The binder covers a mostly helical patch of a stress-response A/B barrel domain-containing protein from Nautiliaceae, along with neighboring strand and loop residues. The surface mixes hydrophobic side chains with charged ones, and the binder is a nanobody (VHH) of 122 residues.

Target sequence: MIKHVVIFKTQKNAPLNEFKKRIEDLKIYIKEIKSIEVGIDIRFDKNPSDFCVITKVENIKDLEIYATHPKHLEVIEFIKPYIKERCVVDYEK

Starting nanobody: QVQLVESGGGSAQPGGSLRLSCAVSGSGFYRVSLGWFRQAPGKQRELVARITVSSGEINYADSVKGRFTISRDNGWNTVYLQSNSLKPEDSAVYYCNVLAYDERTMDVYSYWGQGTQVTVSS

Computed backbone of the complex, before any changes:
């Protein structure tokens, strides 16, 4: 199993709850998603990120299928205007 | 960043066959689709065949269905076009095409090979 963890910083007034809904709904369309969760920051530390996406897939091949899936790319196109920074870690569980 | 190298073009008789290959190299991107387009002199570039990586779906132009077969290696580093039952109207420059998703820019980019000539005698 692979955990794909992405952390985003966004523009002010990014519609984070709508991001959460659209991203988590990807499970409906992408069978390779074993689990998907969006977390929105609640602590507001000194330089916080704004939200994260935690995606579980079986292997690297399935991560590639997820990343390039048309429904995923549609969501990426929607969120992209609001994204200032992106970082990622992929690890085996 | 993405590099495409085509091979396998050349001359054929009507009813003949050619196998085109395209080596796809580079790093820092995911392959969204791989395919072949063609352009005859004075014509617009047109789709011949495409494989969508996420689904494995294959799309052919109507003019080549049943005659051409697109395929790829397991690693998606080479895409092939087996072109059978060639006709004079198949004469064109054939271009390899890759749609590549770059996670850093969050954009999809289209990359093209230099082209390989296919000529079917009339």
């Amino acid at each position: 199993m692979i955990k794909h963890v992405v952390i985003f910083k966004t523009q002010k007034n990014a519609p984070l709850n709508e991001f959460k809904k659209r991203i988590e709904d990807l499970k409906i369309y992408i069978k390779e998603i074993k689990s998907i969760e969006v977390g929105i920051d609640i602590r507001f530390d000194k330089n916080p990120s704004d939200f994260c996406v935690i995606t579980k897939v079986e292997n690297i091949k399935d991560l590639e299928i997820y990343a390039t899936h048309p429904k995923h790319l549609e969501v990426i196109e929607f969120i992209k205007p609001y994204i200032k920074e992106r970082c990622v870690v992929d690890y085996e569980k | 960043q993405v590099q495409l190298v085509e091979s396998g073009g050349g001359s054929a008789q009507p009813g003949g066959s050619l196998r085109l290959s395209c080596a796809v190299s580079g790093s820092g991107f995911y392959r969204v689709s791989l395919g072949w387009f063609r352009q005859a002199p004075g014509k617009q570039r047109e789709l011949v065949a495409r494989i969508t990586v996420s689904s494995g779906e294959i799309n052919y132009a109507d003019s080549v269905k049943g005659r051409f077969t697109i395929s790829r290696d397991n690693g998606w580093n080479t895409v092939y076009l087996q072109s059978n039952s060639l006709k004079p109207e198949d004469s064109a420059v054939y271009y390899c095409n890759v749609l590549a998703y770059d996670e850093r820019t969050m954009d999809v980019y289209s990359y093209w090979g230099q082209g390989t000539q296919v000529t079917v005698s009339s």

Every structure and effect described here comes from computation, not measurement. Residues are numbered sequentially along each chain, not by an antibody scheme. Substitutions are always in the nanobody, and each variant is made from and compared with the reference, the best design so far.

At the start, the nanobody's CDR1 sets Y30 against target E64, A67 and T68, and V32 against T68 and L73. In CDR3, Y101 meets target L73 and I76, while M106 lies among F8, I76, I79, K80, I83 and R86. Nanobody E103 and D107 form salt bridges with target R86 and K80, respectively.

Q: Is R31H with Y109D positive, negative or null for predicted affinity?

A: Positive, most likely. In CDR1, histidine only grazes target E64 and T68, as arginine did, and CDR3 position 109 makes no lasting contact with either side chain. Nanobody Y101 picks up target A67, but the contacts do not reveal which substitution helps. Both carry forward into the reference.

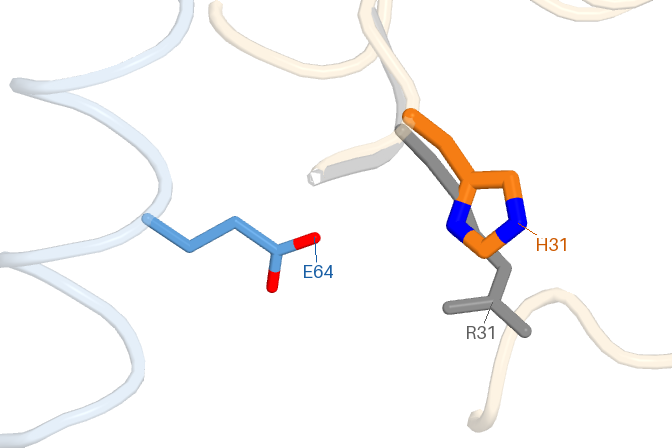
R31H beside target E64, with the old side chain in gray, the new one in orange and target residues in blue. Here and below, any dashes link polar atoms that lie close in one sampled model; the description keeps to bonds found in a majority of the models.

Q: Is there any binding benefit from M106E with D107Q?

A: None. The pair is predicted to be a large liability, and the variant cannot be placed reliably on the target. Glutamate brings a charge to the largely hydrophobic site M106 occupies, while glutamine lacks the charge D107 pairs with target K80. Either could be responsible.

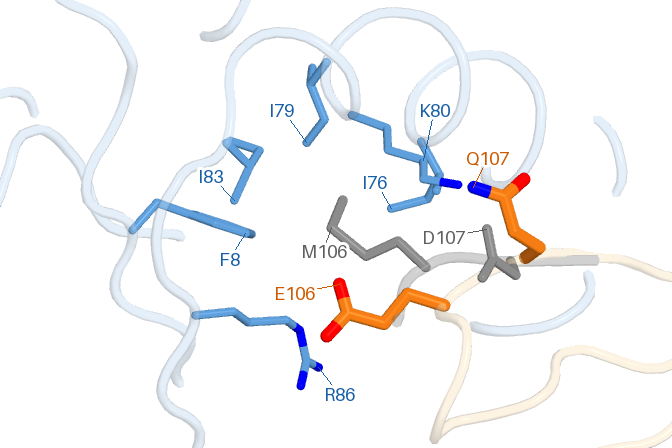
M106E and D107Q laid onto the earlier pose, with target F8, I76, I79, K80, I83 and R86.

Q: Does Y30L with Y101L make the nanobody bind better?

A: No, predicted binding is far worse. L30 keeps target E64 and T68 but loses A67, and L101 only skims A67, L73 and I76, where tyrosine sat snugly. Nanobody E103 also loses its hydrogen bond to target H4 and its packing and salt bridge with R86. Leucine seems too small to replace a ring at one or both sites.

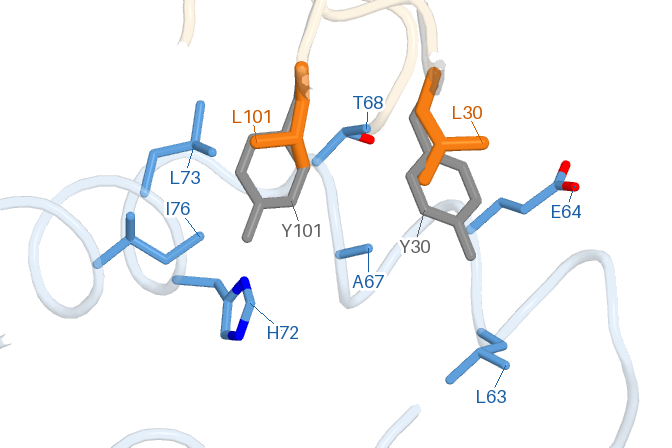
Y30L and Y101L among target L63, E64, A67, T68, H72, L73 and I76.

Q: Is the V32I, Y101R variant a gain, a loss or neutral for binding?

A: A large predicted loss, with no dependable bound structure. Isoleucine adds bulk where V32 meets target T68 and L73, and arginine puts a charge where Y101 covers nonpolar A67, L73 and I76. Crowding and charge burial are both plausible causes.

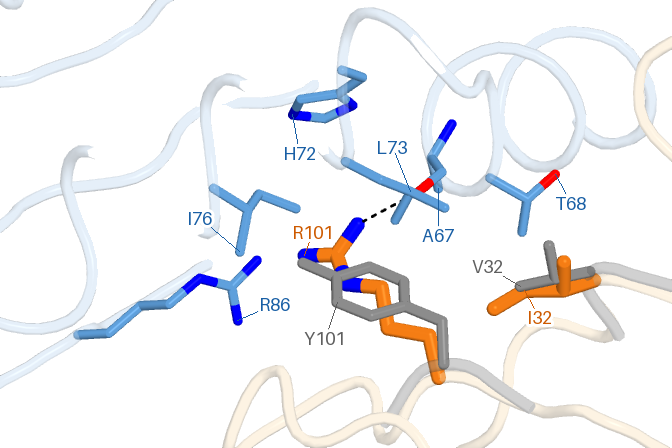
Y101R and V32I near target A67, T68, H72, L73, I76 and R86.

Q: How does S54N with T105P rate for affinity?

A: Strongly negative, most likely, and the binding mode becomes uncertain. In the reference, CDR2's S54 only brushes target I65, T68, H69 and P70, and CDR3's T105 brushes K80, so lost contacts explain little. Proline might distort the loop just before M106, but its effect cannot be separated from the asparagine's.

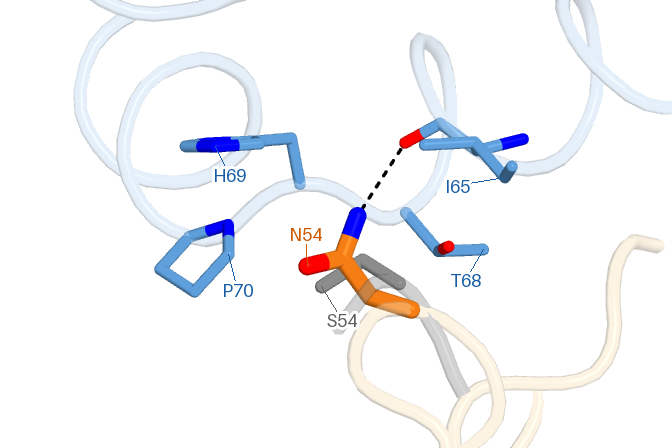
S54N near target I65, T68, H69 and P70.

Q: Does S54Y bring any binding benefit?

A: Yes, a predicted benefit. Where serine hardly reached, tyrosine rests against target I65, H69 and P70, probably because its broad ring fills the gap. Nanobody H31 also gains hydrogen bonds to target E64, one involving backbone, although M106 loses its packing with R86. Y54 joins the reference.

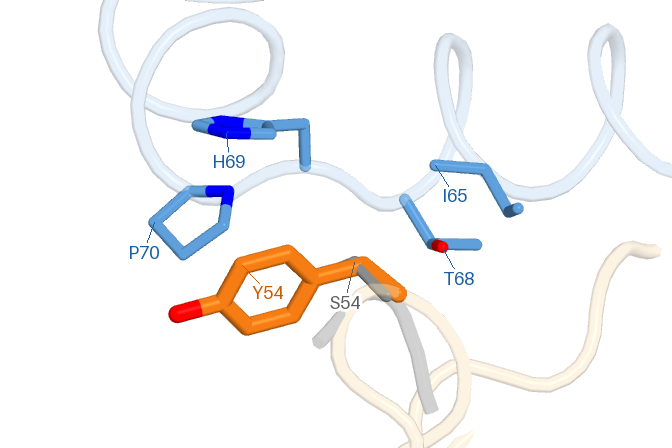
S54Y near target I65, T68, H69 and P70.

Q: Does Y54F improve binding?

A: No, it is predicted to bind worse. Phenylalanine keeps target H69 and P70 but loses I65. The only chemical difference is the hydroxyl, so its reach or polarity appears to matter, even though no hydrogen bond from it is seen.

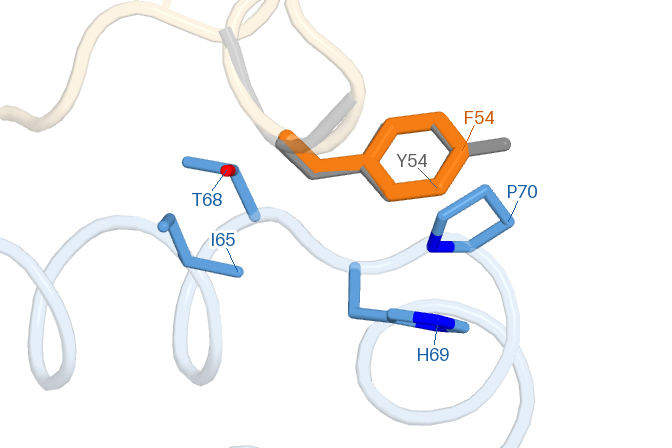
Y54F near target I65, T68, H69 and P70.

Q: Gain, loss or neutral: which label fits H31K with T105W?

A: Loss, and a large one in the prediction. Lysine gives up both hydrogen bonds to target E64, despite its complementary charge, and merely grazes T68. Tryptophan touches target K80 as lightly as threonine did. Nanobody M106 gains a backbone hydrogen bond to K80, but V53 leaves target E64 and Y54 leaves I65. The loosening around E64 may contribute, though neither substitution is isolated.

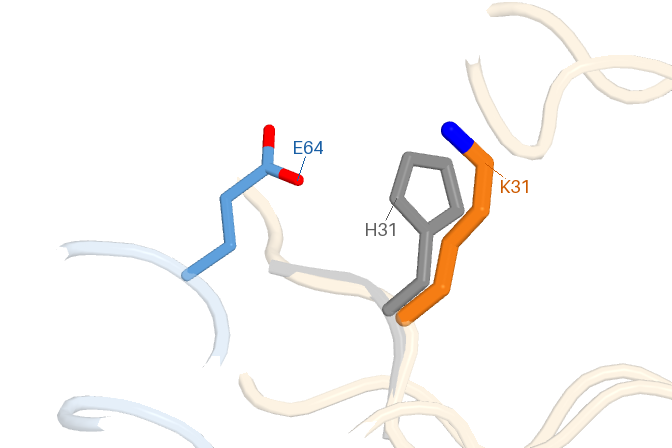
H31K beside target E64.

Q: Is Y30F with D109Y positive, negative or null for affinity?

A: Positive, most likely. F30 covers the same target residues that Y30 does in the reference: L63, E64, A67 and T68. Position 109, back to its original tyrosine, still has no lasting contact. Nanobody D107 moves near the like-charged target E77, and E103 loses a backbone hydrogen bond to R86, so the contacts do not explain the gain. Both substitutions carry forward.

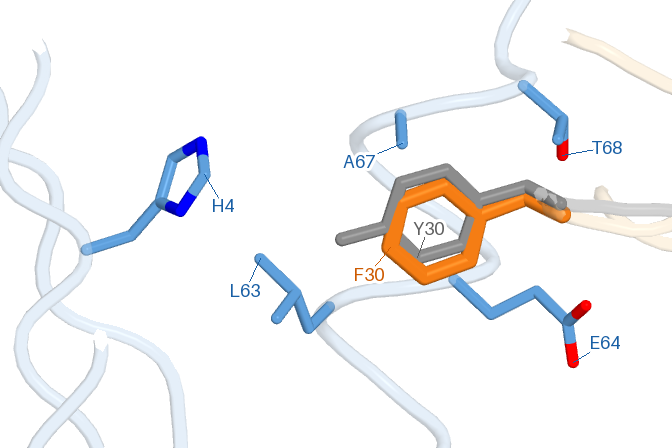
Y30F with target H4, L63, E64, A67 and T68.

Q: Is any benefit expected from Y54D with E103N?

A: None. Together they are a large predicted liability. Y54 now rests on target H69 and P70, and aspartate keeps only P70. N103 hydrogen bonds with target R86 but lacks glutamate's packing and salt bridge. A ring and a charge pair disappear together, and both may count.

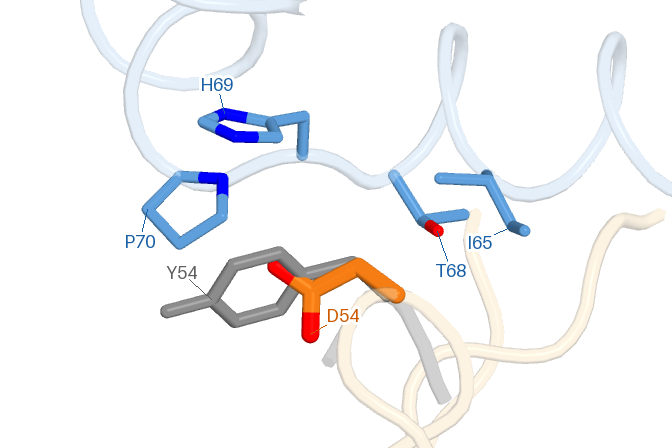
Y54D near target I65, T68, H69 and P70.

Q: Does H31N with V108D make binding tighter?

A: No, modelled binding is far weaker. Asparagine preserves both hydrogen bonds to target E64. In CDR3, however, aspartate nearly lets go of target L73, which V108 lay against, and nanobody M106 loses target F8. A charge beside leucine is the more obvious suspect, though the asparagine is not cleared.

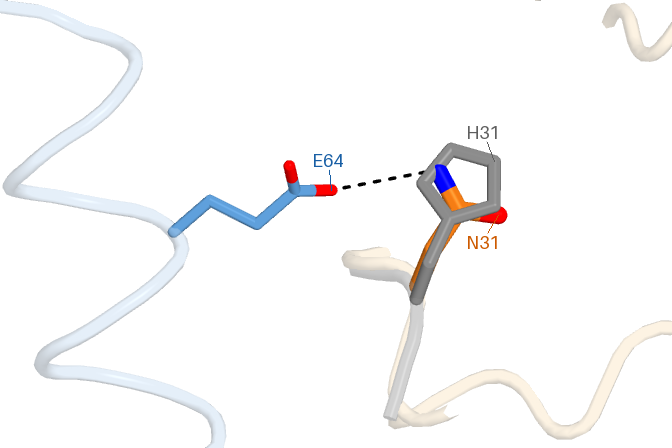
H31N beside target E64.

Q: Should V32L with D107W be labelled a gain, a loss or neutral?

A: A large predicted loss, with no trustworthy placement on the target. Leucine enlarges the side chain next to target T68. Tryptophan removes the close approach of like charges at target E77, but also the salt bridge to K80, and it needs much more room. Either substitution could disrupt the fit.

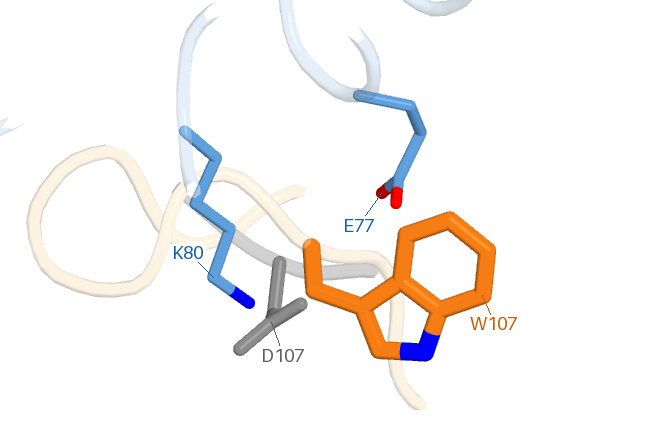
D107W laid onto the earlier pose, with target E77 and K80.

Q: How does F30Y with E103D rate for affinity?

A: Null, most likely. Tyrosine covers target L63, E64, A67 and T68 just as phenylalanine does. Aspartate keeps the packing and salt bridge with target R86 and adds a backbone hydrogen bond. Retaining the ring and the charge seems sufficient, although opposing effects could cancel. The reference is unchanged.

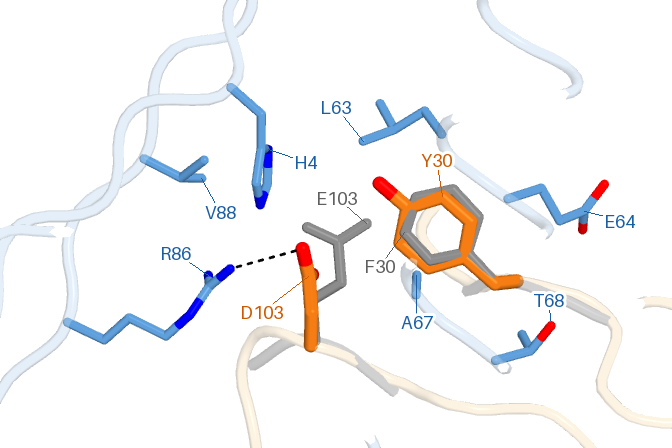
F30Y and E103D with target H4, L63, E64, A67, T68, R86 and V88.

Q: Does binding benefit from F30I with E103R?

A: No, the pair is a major liability in the prediction. Isoleucine loses target L63 and A67. Arginine faces the like-charged target R86 and makes only a backbone hydrogen bond to it. Nanobody H31 and V53 both lose their hold on target E64, while M106 gains a backbone hydrogen bond to K80. The missing ring and reversed charge may both hurt.

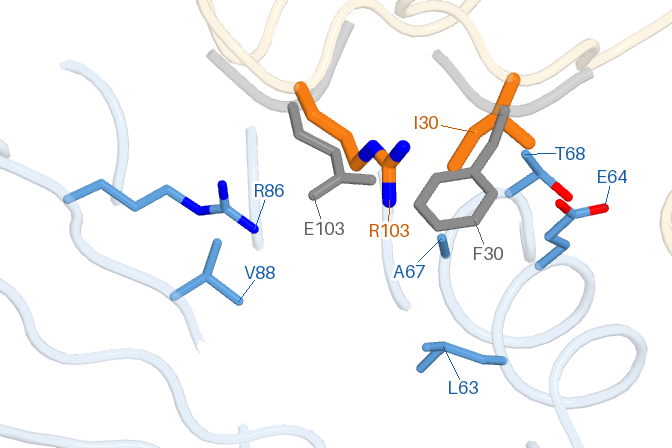
F30I and E103R with target L63, E64, A67, T68, R86 and V88.

Q: Does the nanobody bind better with F30L and D107Y?

A: No, it is expected to bind far worse. Leucine also misses target L63 and A67, and nanobody H31 and V53 again disengage from E64, suggesting that the ring at 30 supports nearby contacts. Y107 lies against target K80 without a salt bridge, which may add to the damage. Escaping target E77 and gaining a backbone hydrogen bond from M106 to K80 do not compensate.

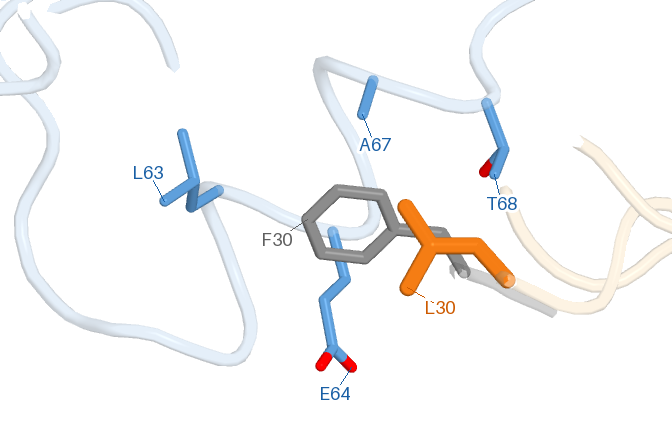
F30L with target L63, E64, A67 and T68.

Q: Is Y54A with L99D a gain, a loss or neutral?

A: A predicted loss. Alanine trades tyrosine's close fit with target H69 and P70 for faint contact with these, I65 and T68, much like the original serine. CDR3 position 99 has no stable target contact before or after. The missing ring is a plausible cause, though D99 could affect the loop indirectly.

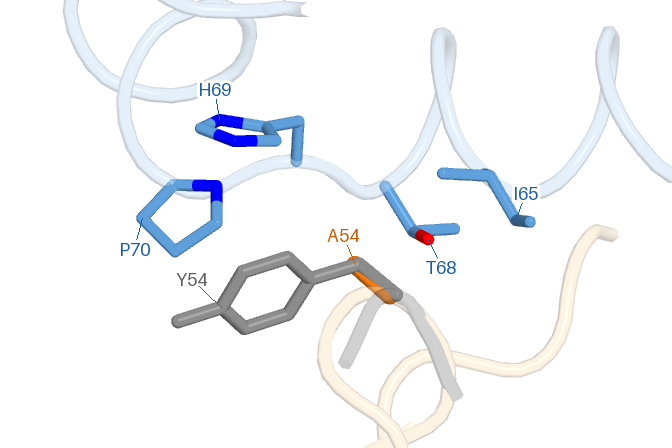
Y54A near target I65, T68, H69 and P70.

Q: Is H31Y positive, negative or null for affinity?

A: Negative, most likely. Tyrosine loses both hydrogen bonds to target E64 and only brushes T68. Since this substitution stands alone, it supports the inference that histidine's compact polar ring suits E64 better than a larger aromatic does.

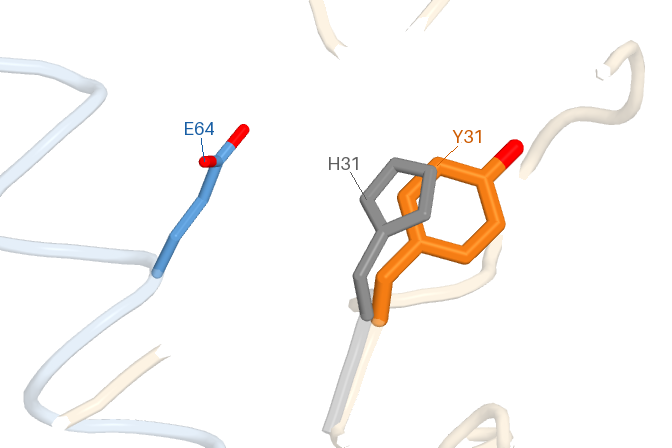
H31Y beside target E64.

The best design overall is the reference established by Y30F with D109Y. It differs from the start by Y30F, R31H and S54Y, and is predicted to bind far better, with a confidently modelled interface.

Final nanobody: QVQLVESGGGSAQPGGSLRLSCAVSGSGFFHVSLGWFRQAPGKQRELVARITVYSGEINYADSVKGRFTISRDNGWNTVYLQSNSLKPEDSAVYYCNVLAYDERTMDVYSYWGQGTQVTVSS

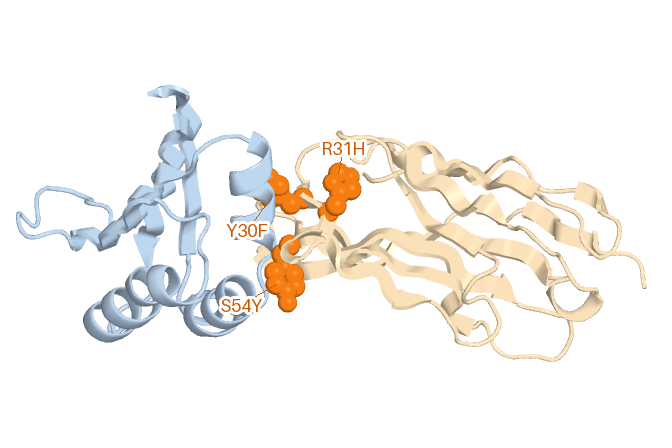
The final complex, with the target in pale blue, the nanobody in pale orange and side chains that differ from the start as orange spheres.

Against this target, the predictions favor three aromatic contacts from the nanobody: phenylalanine or tyrosine at 30 over target L63, E64, A67 and T68, tyrosine at 54 against H69 and P70, and tyrosine at 101 across A67, L73 and I76. They also favor histidine at 31, hydrogen bonding to target E64, with V53 alongside.

In CDR3, the favored pattern is a hydrophobic M106 among target F8, I76, I79, K80 and I83, flanked by glutamate or aspartate at 103 for R86 and aspartate at 107 for K80. Valines at 32 and 108 fit against target T68 and L73, respectively.

The predictions disfavor aliphatic replacements for the rings, larger residues at 32, charges at 101, 106 or 108, and loss of either salt bridge, although all of these are tried only alongside another substitution. The most direct evidence favors tyrosine over serine or phenylalanine at 54, and histidine over tyrosine at 31.